The target is a DUF2384 domain-containing protein, possibly a single domain of a longer chain. Its binding site is a largely helical surface with a hydrophobic patch bordered by charged side chains. All structures and binding effects described here come from computation, and none has been measured in a laboratory.

Target sequence: MKPDLANQTSEDRRLVTDVVYQASRALGLTNQELADVLGLSRRSVERMKGGRFQLDPAKKEWELALYIIRLFRSLDAICAGDEEVVRQWMRNPNDDLADAPKARIRSIEGLISTLQYVDSSRAVA

Starting design, a 66-residue minibinder: MSLKEELEEAMRKLREVVEMLKAQGAPEEVLRKLRNHLDEIDEDRPTRRAVLLVLYYIVEYRVIRQ

In silico complex, binder last:
Amino acid sequence: MKPDLANQTSEDRRLVTDVVYQASRALGLTNQELADVLGLSRRSVERMKGGRFQLDPAKKEWELALYIIRLFRSLDAICAGDEEVVRQWMRNPNDDLADAPKARIRSIEGLISTLQYVDSSRAVA
Amino acid sequence: MSLKEELEEAMRKLREVVEMLKAQGAPEEVLRKLRNHLDEIDEDRPTRRAVLLVLYYIVEYRVIRQ
Repeated sequence: MKPDLANQTSEDRRLVTDVVYQASRALGLTNQELADVLGLSRRSVERMKGGRFQLDPAKKEWELALYIIRLFRSLDAICAGDEEVVRQWMRNPNDDLADAPKARIRSIEGLISTLQYVDSSRAVA
Repeated sequence: MSLKEELEEAMRKLREVVEMLKAQGAPEEVLRKLRNHLDEIDEDRPTRRAVLLVLYYIVEYRVIRQ
């Protein structure tokens, strides 16, 4: 059976939007910080929770959201599922990143570098 | 709405998503893994992290690995 592409796309938009919003909470990002990372207004991020805004797969916000989602998953694995350790890691200065991770990820280069850093730590471990 | 009620609603929605994936032809291995995770969560009281991880696995199969 082939999925209905219109229904699949609509469901995927809802899922990714919900996941990135929830991941941002787990990472300890404010709505403004998530908005800065995604290149969105704070209002758009505020509307994600209620379903009144969904990410557009054709825009950069989509790819940025996927990077954030992957960052959460990789960091959660390293932190053994300890939510407070995840949030502390995000806010504390990290010599290898030259800044706190939550500040570092506000640029595309910093987000990718942070994800690569966390991913490399999983591979060595 | 309380955190408990919010998480119970999220669990119901997640089970609906898993059934939708079945109807769309998702591999039985993926479905079994997702259902096992959901069953474990129900036995240990839902948490935000547990719900988020199931959501992540669904997105991984539908979007990230595509």

The binder meets the site mainly through its third helix. Each variant carries one new mutation in the binder and is compared with the running best, initially the starting design.

Arg49, in the third helix, forms a salt bridge with target Asp76 and lies against Gly81 and Glu83. Is Arg49 to Lys positive, negative or null for affinity?

Result: Negative, by prediction, so Arg49 stays. Lysine keeps the salt bridge and hydrogen bonds to the Gly81 backbone, but leaves Glu83. Arginine's broader guanidinium group may cover this acidic edge better.

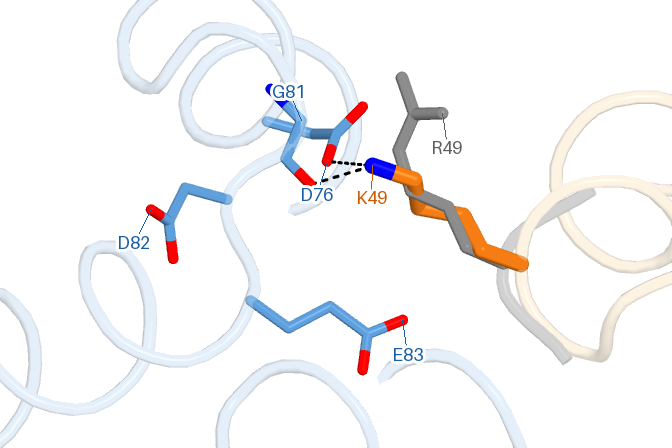
Arg49 to Lys near target Asp76, Gly81 and Glu83, with the old side chain gray, the new one orange and target residues blue. Here and below, any dashes link polar atoms that lie close in one sampled model; a bond that most other predictions lack is treated as absent in the text.

Glu8, in the first helix, has no steady contact with the target. Where does the Glu8 to Arg variant stand relative to the running best?

Result: Ahead in predicted binding, and it becomes the running best. Arg8 makes no steady contact either, so any explanation is indirect, perhaps a better charge balance along this glutamate-rich helix.

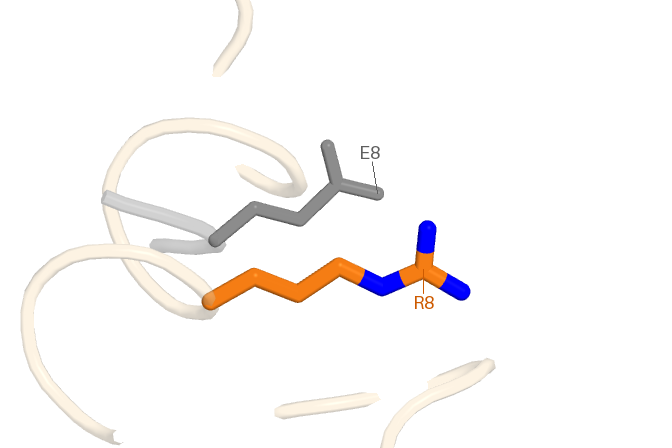
Glu8 to Arg, with no target residue near enough to draw.

Leu55, in the third helix, rests on target Val19. Is Leu55 to Glu worth making?

Result: Not for binding, as little change is expected, and Leu55 stays. Glu55 and binder Ile58 both touch target Leu15, while binder Met20 leaves target Glu11. The position may be exposed enough for glutamate to pack its stem and keep its charge in water.

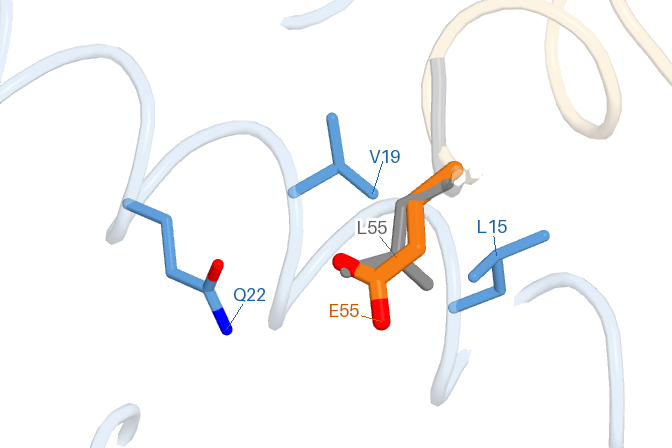
Leu55 to Glu beside target Leu15, Val19 and Gln22.

Next door, Tyr56 lies against target Ile69 and Arg73. Would the Tyr56 to Arg variant keep, gain or lose binding?

Result: It is predicted to lose a great deal, and is dropped. The complex can no longer be modelled with confidence. A positive charge is plausibly unwelcome between hydrophobic Ile69 and the target's own arginine.

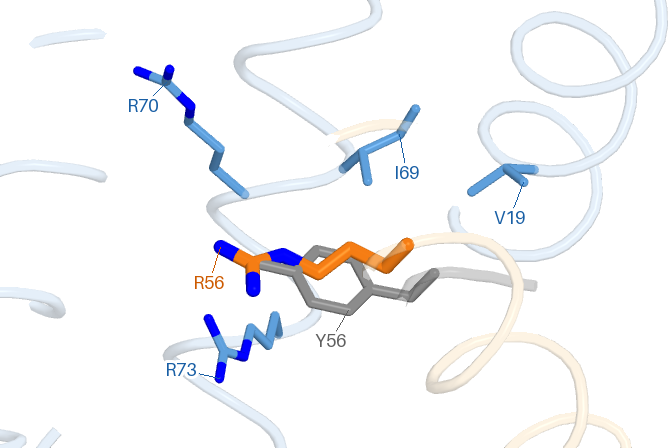
Tyr56 to Arg among target Val19, Ile69, Arg70 and Arg73.

Leu52, also in the third helix, packs against target Gln22 and Phe72. After Leu52 to Ile, how well does the binder bind?

Result: Less well than before, by prediction, so leucine remains. Ile52 touches the same partners, and binder Arg48 gains a hydrogen bond to Gln22. However, binder Leu53 loses Phe72 and Val59 loses target Val19. Branching close to the backbone may change how the helix sits.

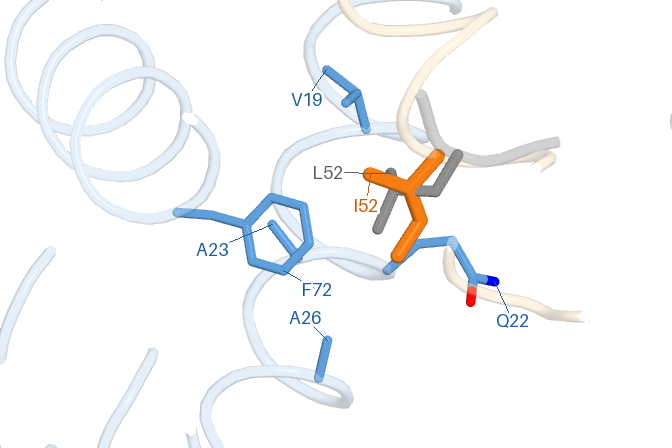
Leu52 to Ile near target Val19, Gln22, Ala23 and Phe72.

Tyr57, in the same helix, hydrogen bonds to target Arg73. Does Tyr57 to Thr damage the interface?

Result: Yes, predicted binding suffers badly, and tyrosine is kept. Thr57 has no steady partner, and binder Leu53 slips off target Phe72, although Arg48 and Leu52 pick up target Arg25 and Ala23. Threonine has a hydroxyl too, but apparently lacks the reach.

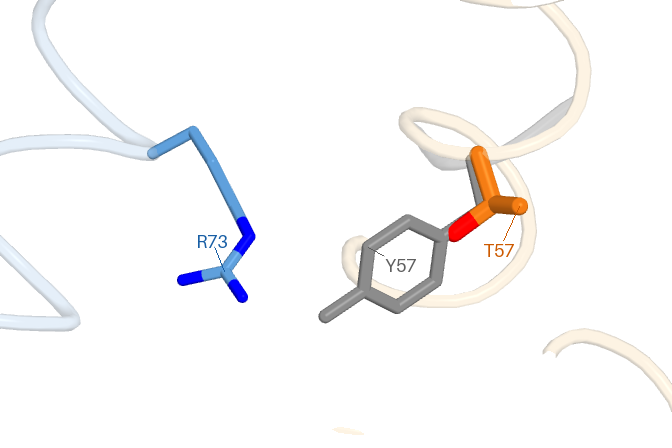
Tyr57 to Thr with target Arg73.

Val59, in the third helix, nestles among target Leu15, Val16 and Val19. How would you rate Val59 to Tyr for affinity?

Result: Strongly negative in the prediction, and it is discarded. The ring reaches target Val16, Leu66 and Ile69, and binder Ile58 and Arg62 meet Leu15. But binder Val63 loses target Trp62 and Leu66, and the hydrogen bond from Tyr57 disappears. The bulky ring probably displaces the helix.

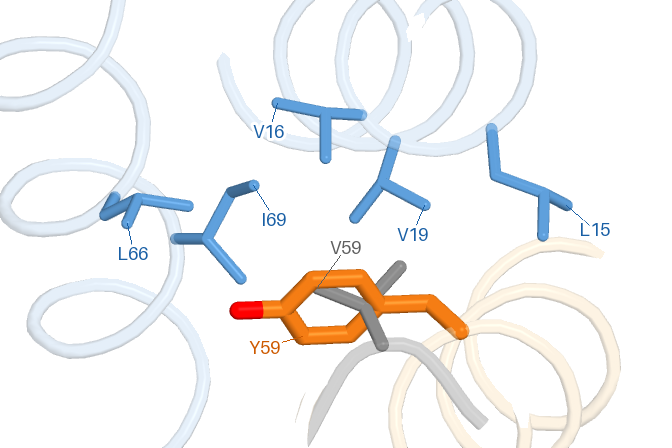
Val59 to Tyr among target Leu15, Val16, Val19, Leu66 and Ile69.

Ile64, near the binder's C-terminus, leans on target Arg70. Does the Ile64 to Gln variant stand ahead of, behind or level with the running best?

Result: Far behind in predicted binding, so Ile64 stays. No reliable bound arrangement emerges. Arginine's stem offers a nonpolar surface, which isoleucine presumably covers better than a polar amide can.

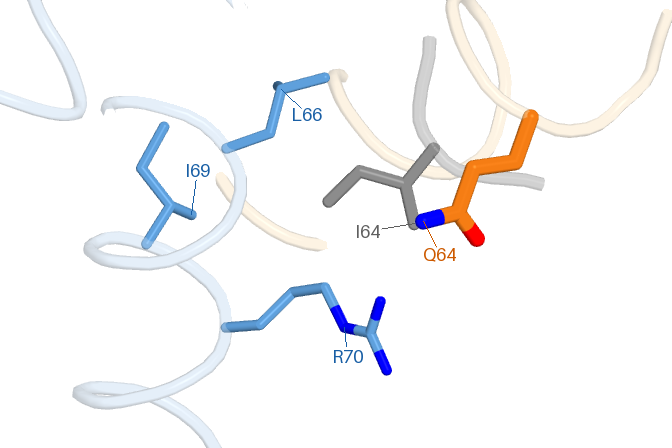
Ile64 to Gln near target Leu66, Ile69 and Arg70.

Leu53, earlier in that helix, touches target Phe72. Is Leu53 to Gln worth it?

Result: No, binding is predicted to fall sharply, and leucine is retained. Gln53 has no lasting contact, and Tyr57 loses its bond to target Arg73. New contacts elsewhere, including a salt bridge from binder Glu6 to target Lys49, suggest a shifted binder. The aromatic ring seems to need a nonpolar partner.

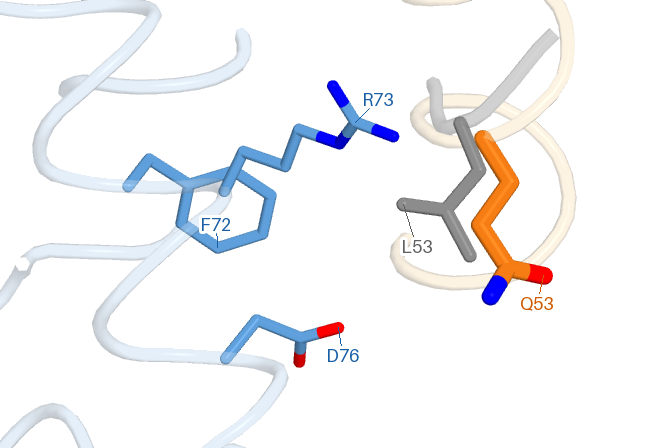
Leu53 to Gln beside target Phe72, Arg73 and Asp76.

Val63, late in the third helix, fits against target Asp12, Val16, Trp62 and Leu66. Should we expect Val63 to Ala to keep, gain or lose binding?

Result: A large loss is expected, so valine stays. The binder's placement becomes uncertain. Alanine is probably too small to fill this mostly hydrophobic hollow.

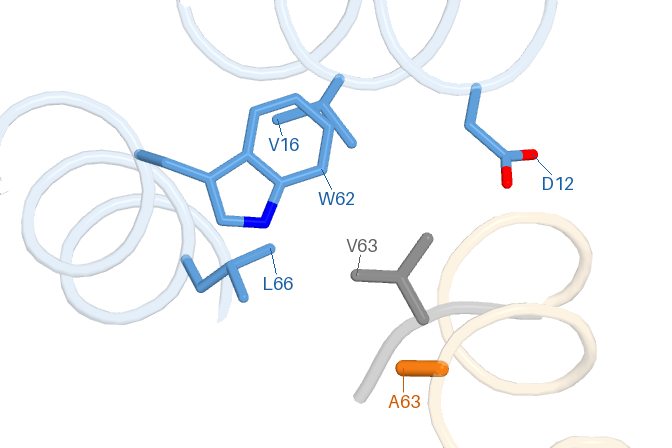
Val63 to Ala among target Asp12, Val16, Trp62 and Leu66.

Return to binder Leu55, resting on target Val19. How well does the binder bind after Leu55 to Ile?

Result: Predicted binding is weaker, and the mutation is left out. Ile55 still touches Val19, but binder Val59 loses it, Met20 leaves target Glu11, and Lys13 comes near the like charge of target Arg14. Since glutamate is tolerated here, shape may matter more than hydrophobicity: only isoleucine of the three branches at its beta carbon.

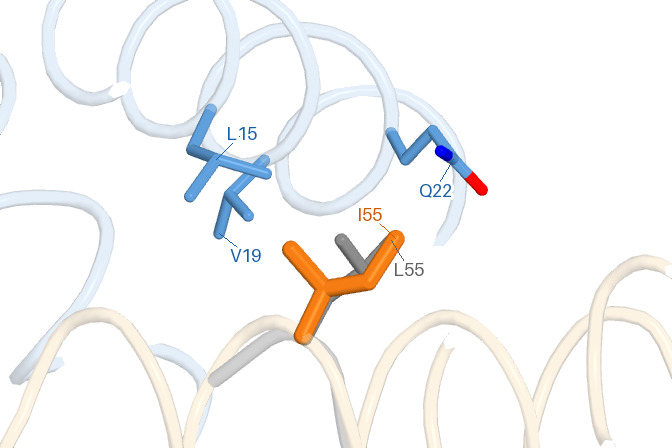
Leu55 to Ile beside target Leu15, Val19 and Gln22.

Arg62, in the third helix, forms a salt bridge with target Asp12. Does Arg62 to Trp harm the interface?

Result: Yes, predicted binding drops steeply, and arginine is kept. The variant finds no convincing position on the target. Tryptophan cannot replace the charge pairing, and its bulk may suit this acidic end of the site poorly.

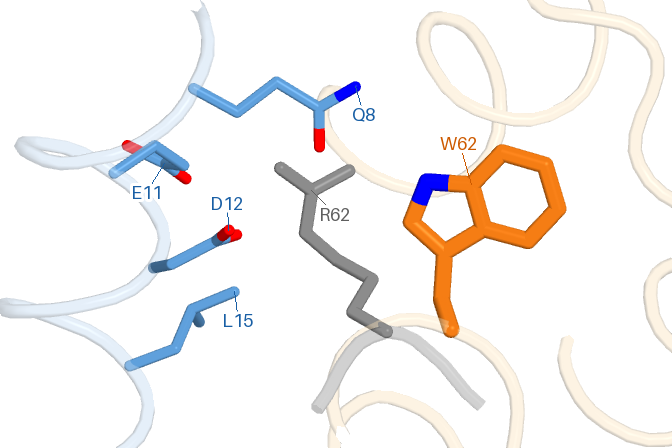
Arg62 to Trp near target Gln8, Glu11, Asp12 and Leu15.

Gln24, in the first helix, only grazes target Gln8. Is Gln24 to Met positive, negative or null?

Result: Negative for predicted affinity, so Gln24 remains. Methionine packs against target Pro3 and Gln8, while binder Leu53 loses Phe72. Contact with the target's N-terminal stretch may be a poor trade for packing in the main site.

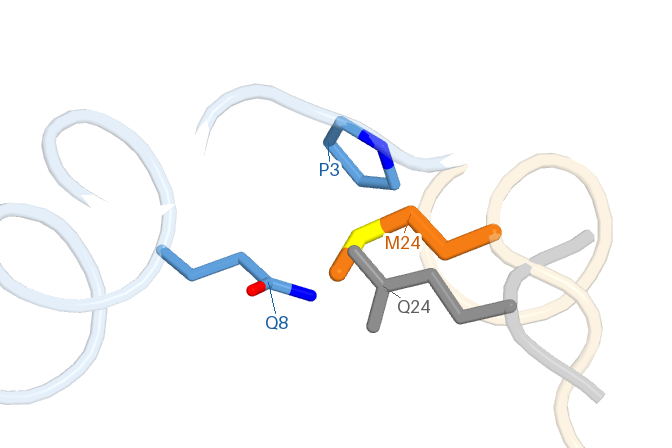
Gln24 to Met with target Pro3 and Gln8.

Consider binder Tyr56 again, against target Ile69 and Arg73. Where does the Tyr56 to Val variant stand?

Result: About level in predicted binding, and the running best keeps tyrosine. Valine touches both partners and target Phe72. Binder Tyr57 trades its hydrogen bond to Arg73 for packing, Glu60 meets Arg73 and Leu53 meets Asp76, while Met20 and Val59 lose Glu11 and Val16. Taken with the arginine variant, this suggests that the position needs an uncharged packing surface, though not necessarily a ring.

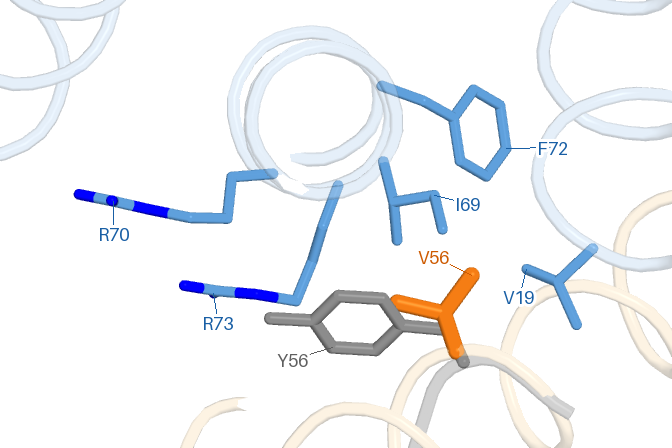
Tyr56 to Val among target Ile69, Phe72 and Arg73.

Glu40, in the second helix, makes no lasting contact with the target. Is Glu40 to Ser worthwhile?

Result: Probably, yes. A gain in binding is predicted, and Ser40 joins Arg8 in the running best. Serine also stays clear of the target, while binder Ile58 gains target Leu15 and Met20 loses Glu11. These small shifts do not clearly explain the gain.

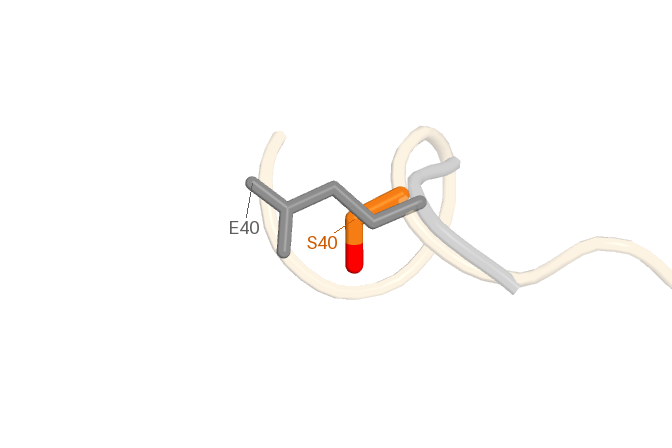
Glu40 to Ser, with the old binder overlaid on the new pose and no target residue close enough to show.

Arg32, also in the second helix, has no steady target partner. Would Arg32 to Glu keep, gain or lose binding?

Result: It is expected to keep about the same binding, and is not adopted. Glu32 likewise stays out of the interface, though binder Arg49 loses some packing against target Asp76. The sign of this charge seems to matter little.

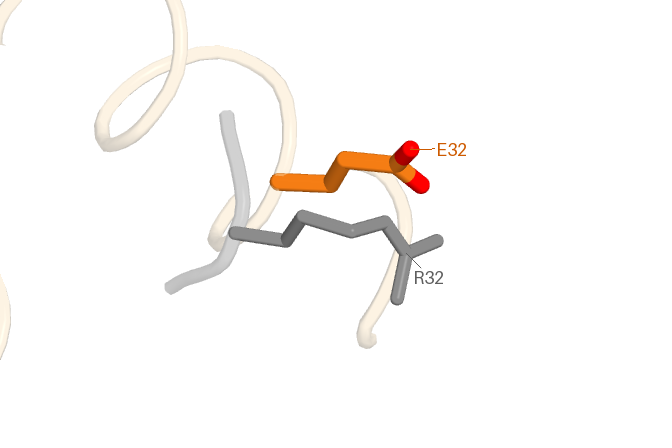
Arg32 to Glu, with no target residue within drawing range.

Back at the interface, binder Val59 sits on target Leu15, Val16 and Val19. After Val59 to Glu, how well does the binder bind?

Result: Much less well, according to the prediction, and valine stays. No dependable model of the complex results. Burying a carboxylate here is probably costly, and together with the tyrosine variant this points to a small nonpolar side chain.

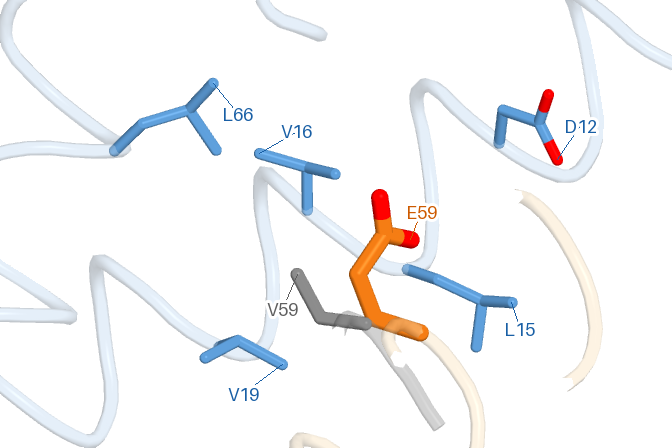
Val59 to Glu among target Leu15, Val16, Val19 and Leu66.

Val54 belongs to the third helix but has no steady target contact. Does Val54 to Thr damage the interface?

Result: No, it is predicted to benefit binding, and it enters the running best. Thr54 makes no steady contact itself. Binder Leu52 gains target Ala23, while Arg49 loses packing against Asp76 but retains the salt bridge. Exchanging a methyl for a hydroxyl may subtly adjust the helix, though the contacts leave the cause open.

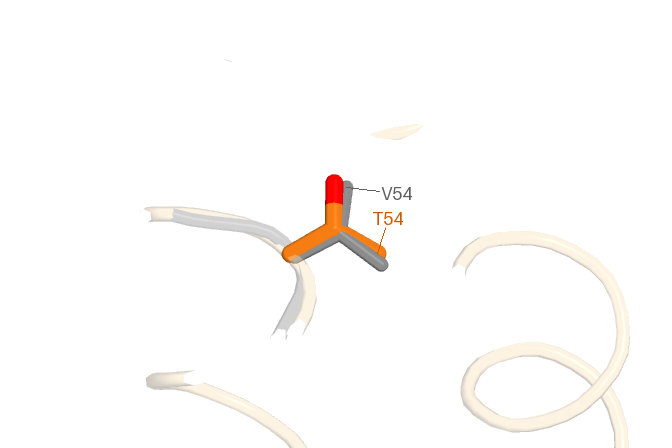
Val54 to Thr, with no target residue near enough to appear.

The best design overall combines Glu8 to Arg, Glu40 to Ser and Val54 to Thr. It is predicted to bind far better than the starting design, with a confidently modelled interface.

Final design: MSLKEELREAMRKLREVVEMLKAQGAPEEVLRKLRNHLDSIDEDRPTRRAVLLTLYYIVEYRVIRQ

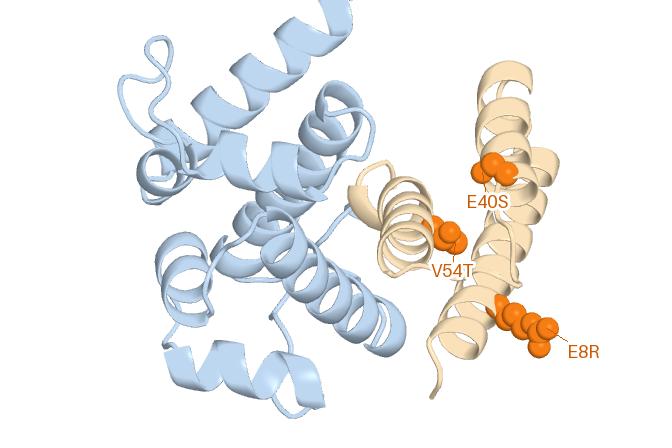
The final complex, with the target pale blue, the binder pale orange and the side chains that differ from the start as orange spheres.

What does this target want from a binder? The predictions favor a helix with a closely fitted nonpolar face. Valine suits binder position 59, against target Leu15, Val16 and Val19, and position 63, against Val16, Trp62 and Leu66. Leucines at 52 and 53 cover target Phe72, and isoleucine at 64 covers Arg70. Position 56 accepts tyrosine or valine against Ile69, and position 55 accepts leucine or glutamate.

Around this face, the predictions favor arginine at binder 49 for target Asp76, arginine at 62 for target Glu11 and Asp12, and tyrosine at 57 to reach target Arg73. They disfavor bulk or charge at 59, a smaller residue at 63, glutamine at 53 or 64, arginine at 56, isoleucine at 52 or 55, and methionine at 24. Every predicted gain here comes from a position with no steady target contact, so the predictions favor preserving the binding face and exploring the residues around it.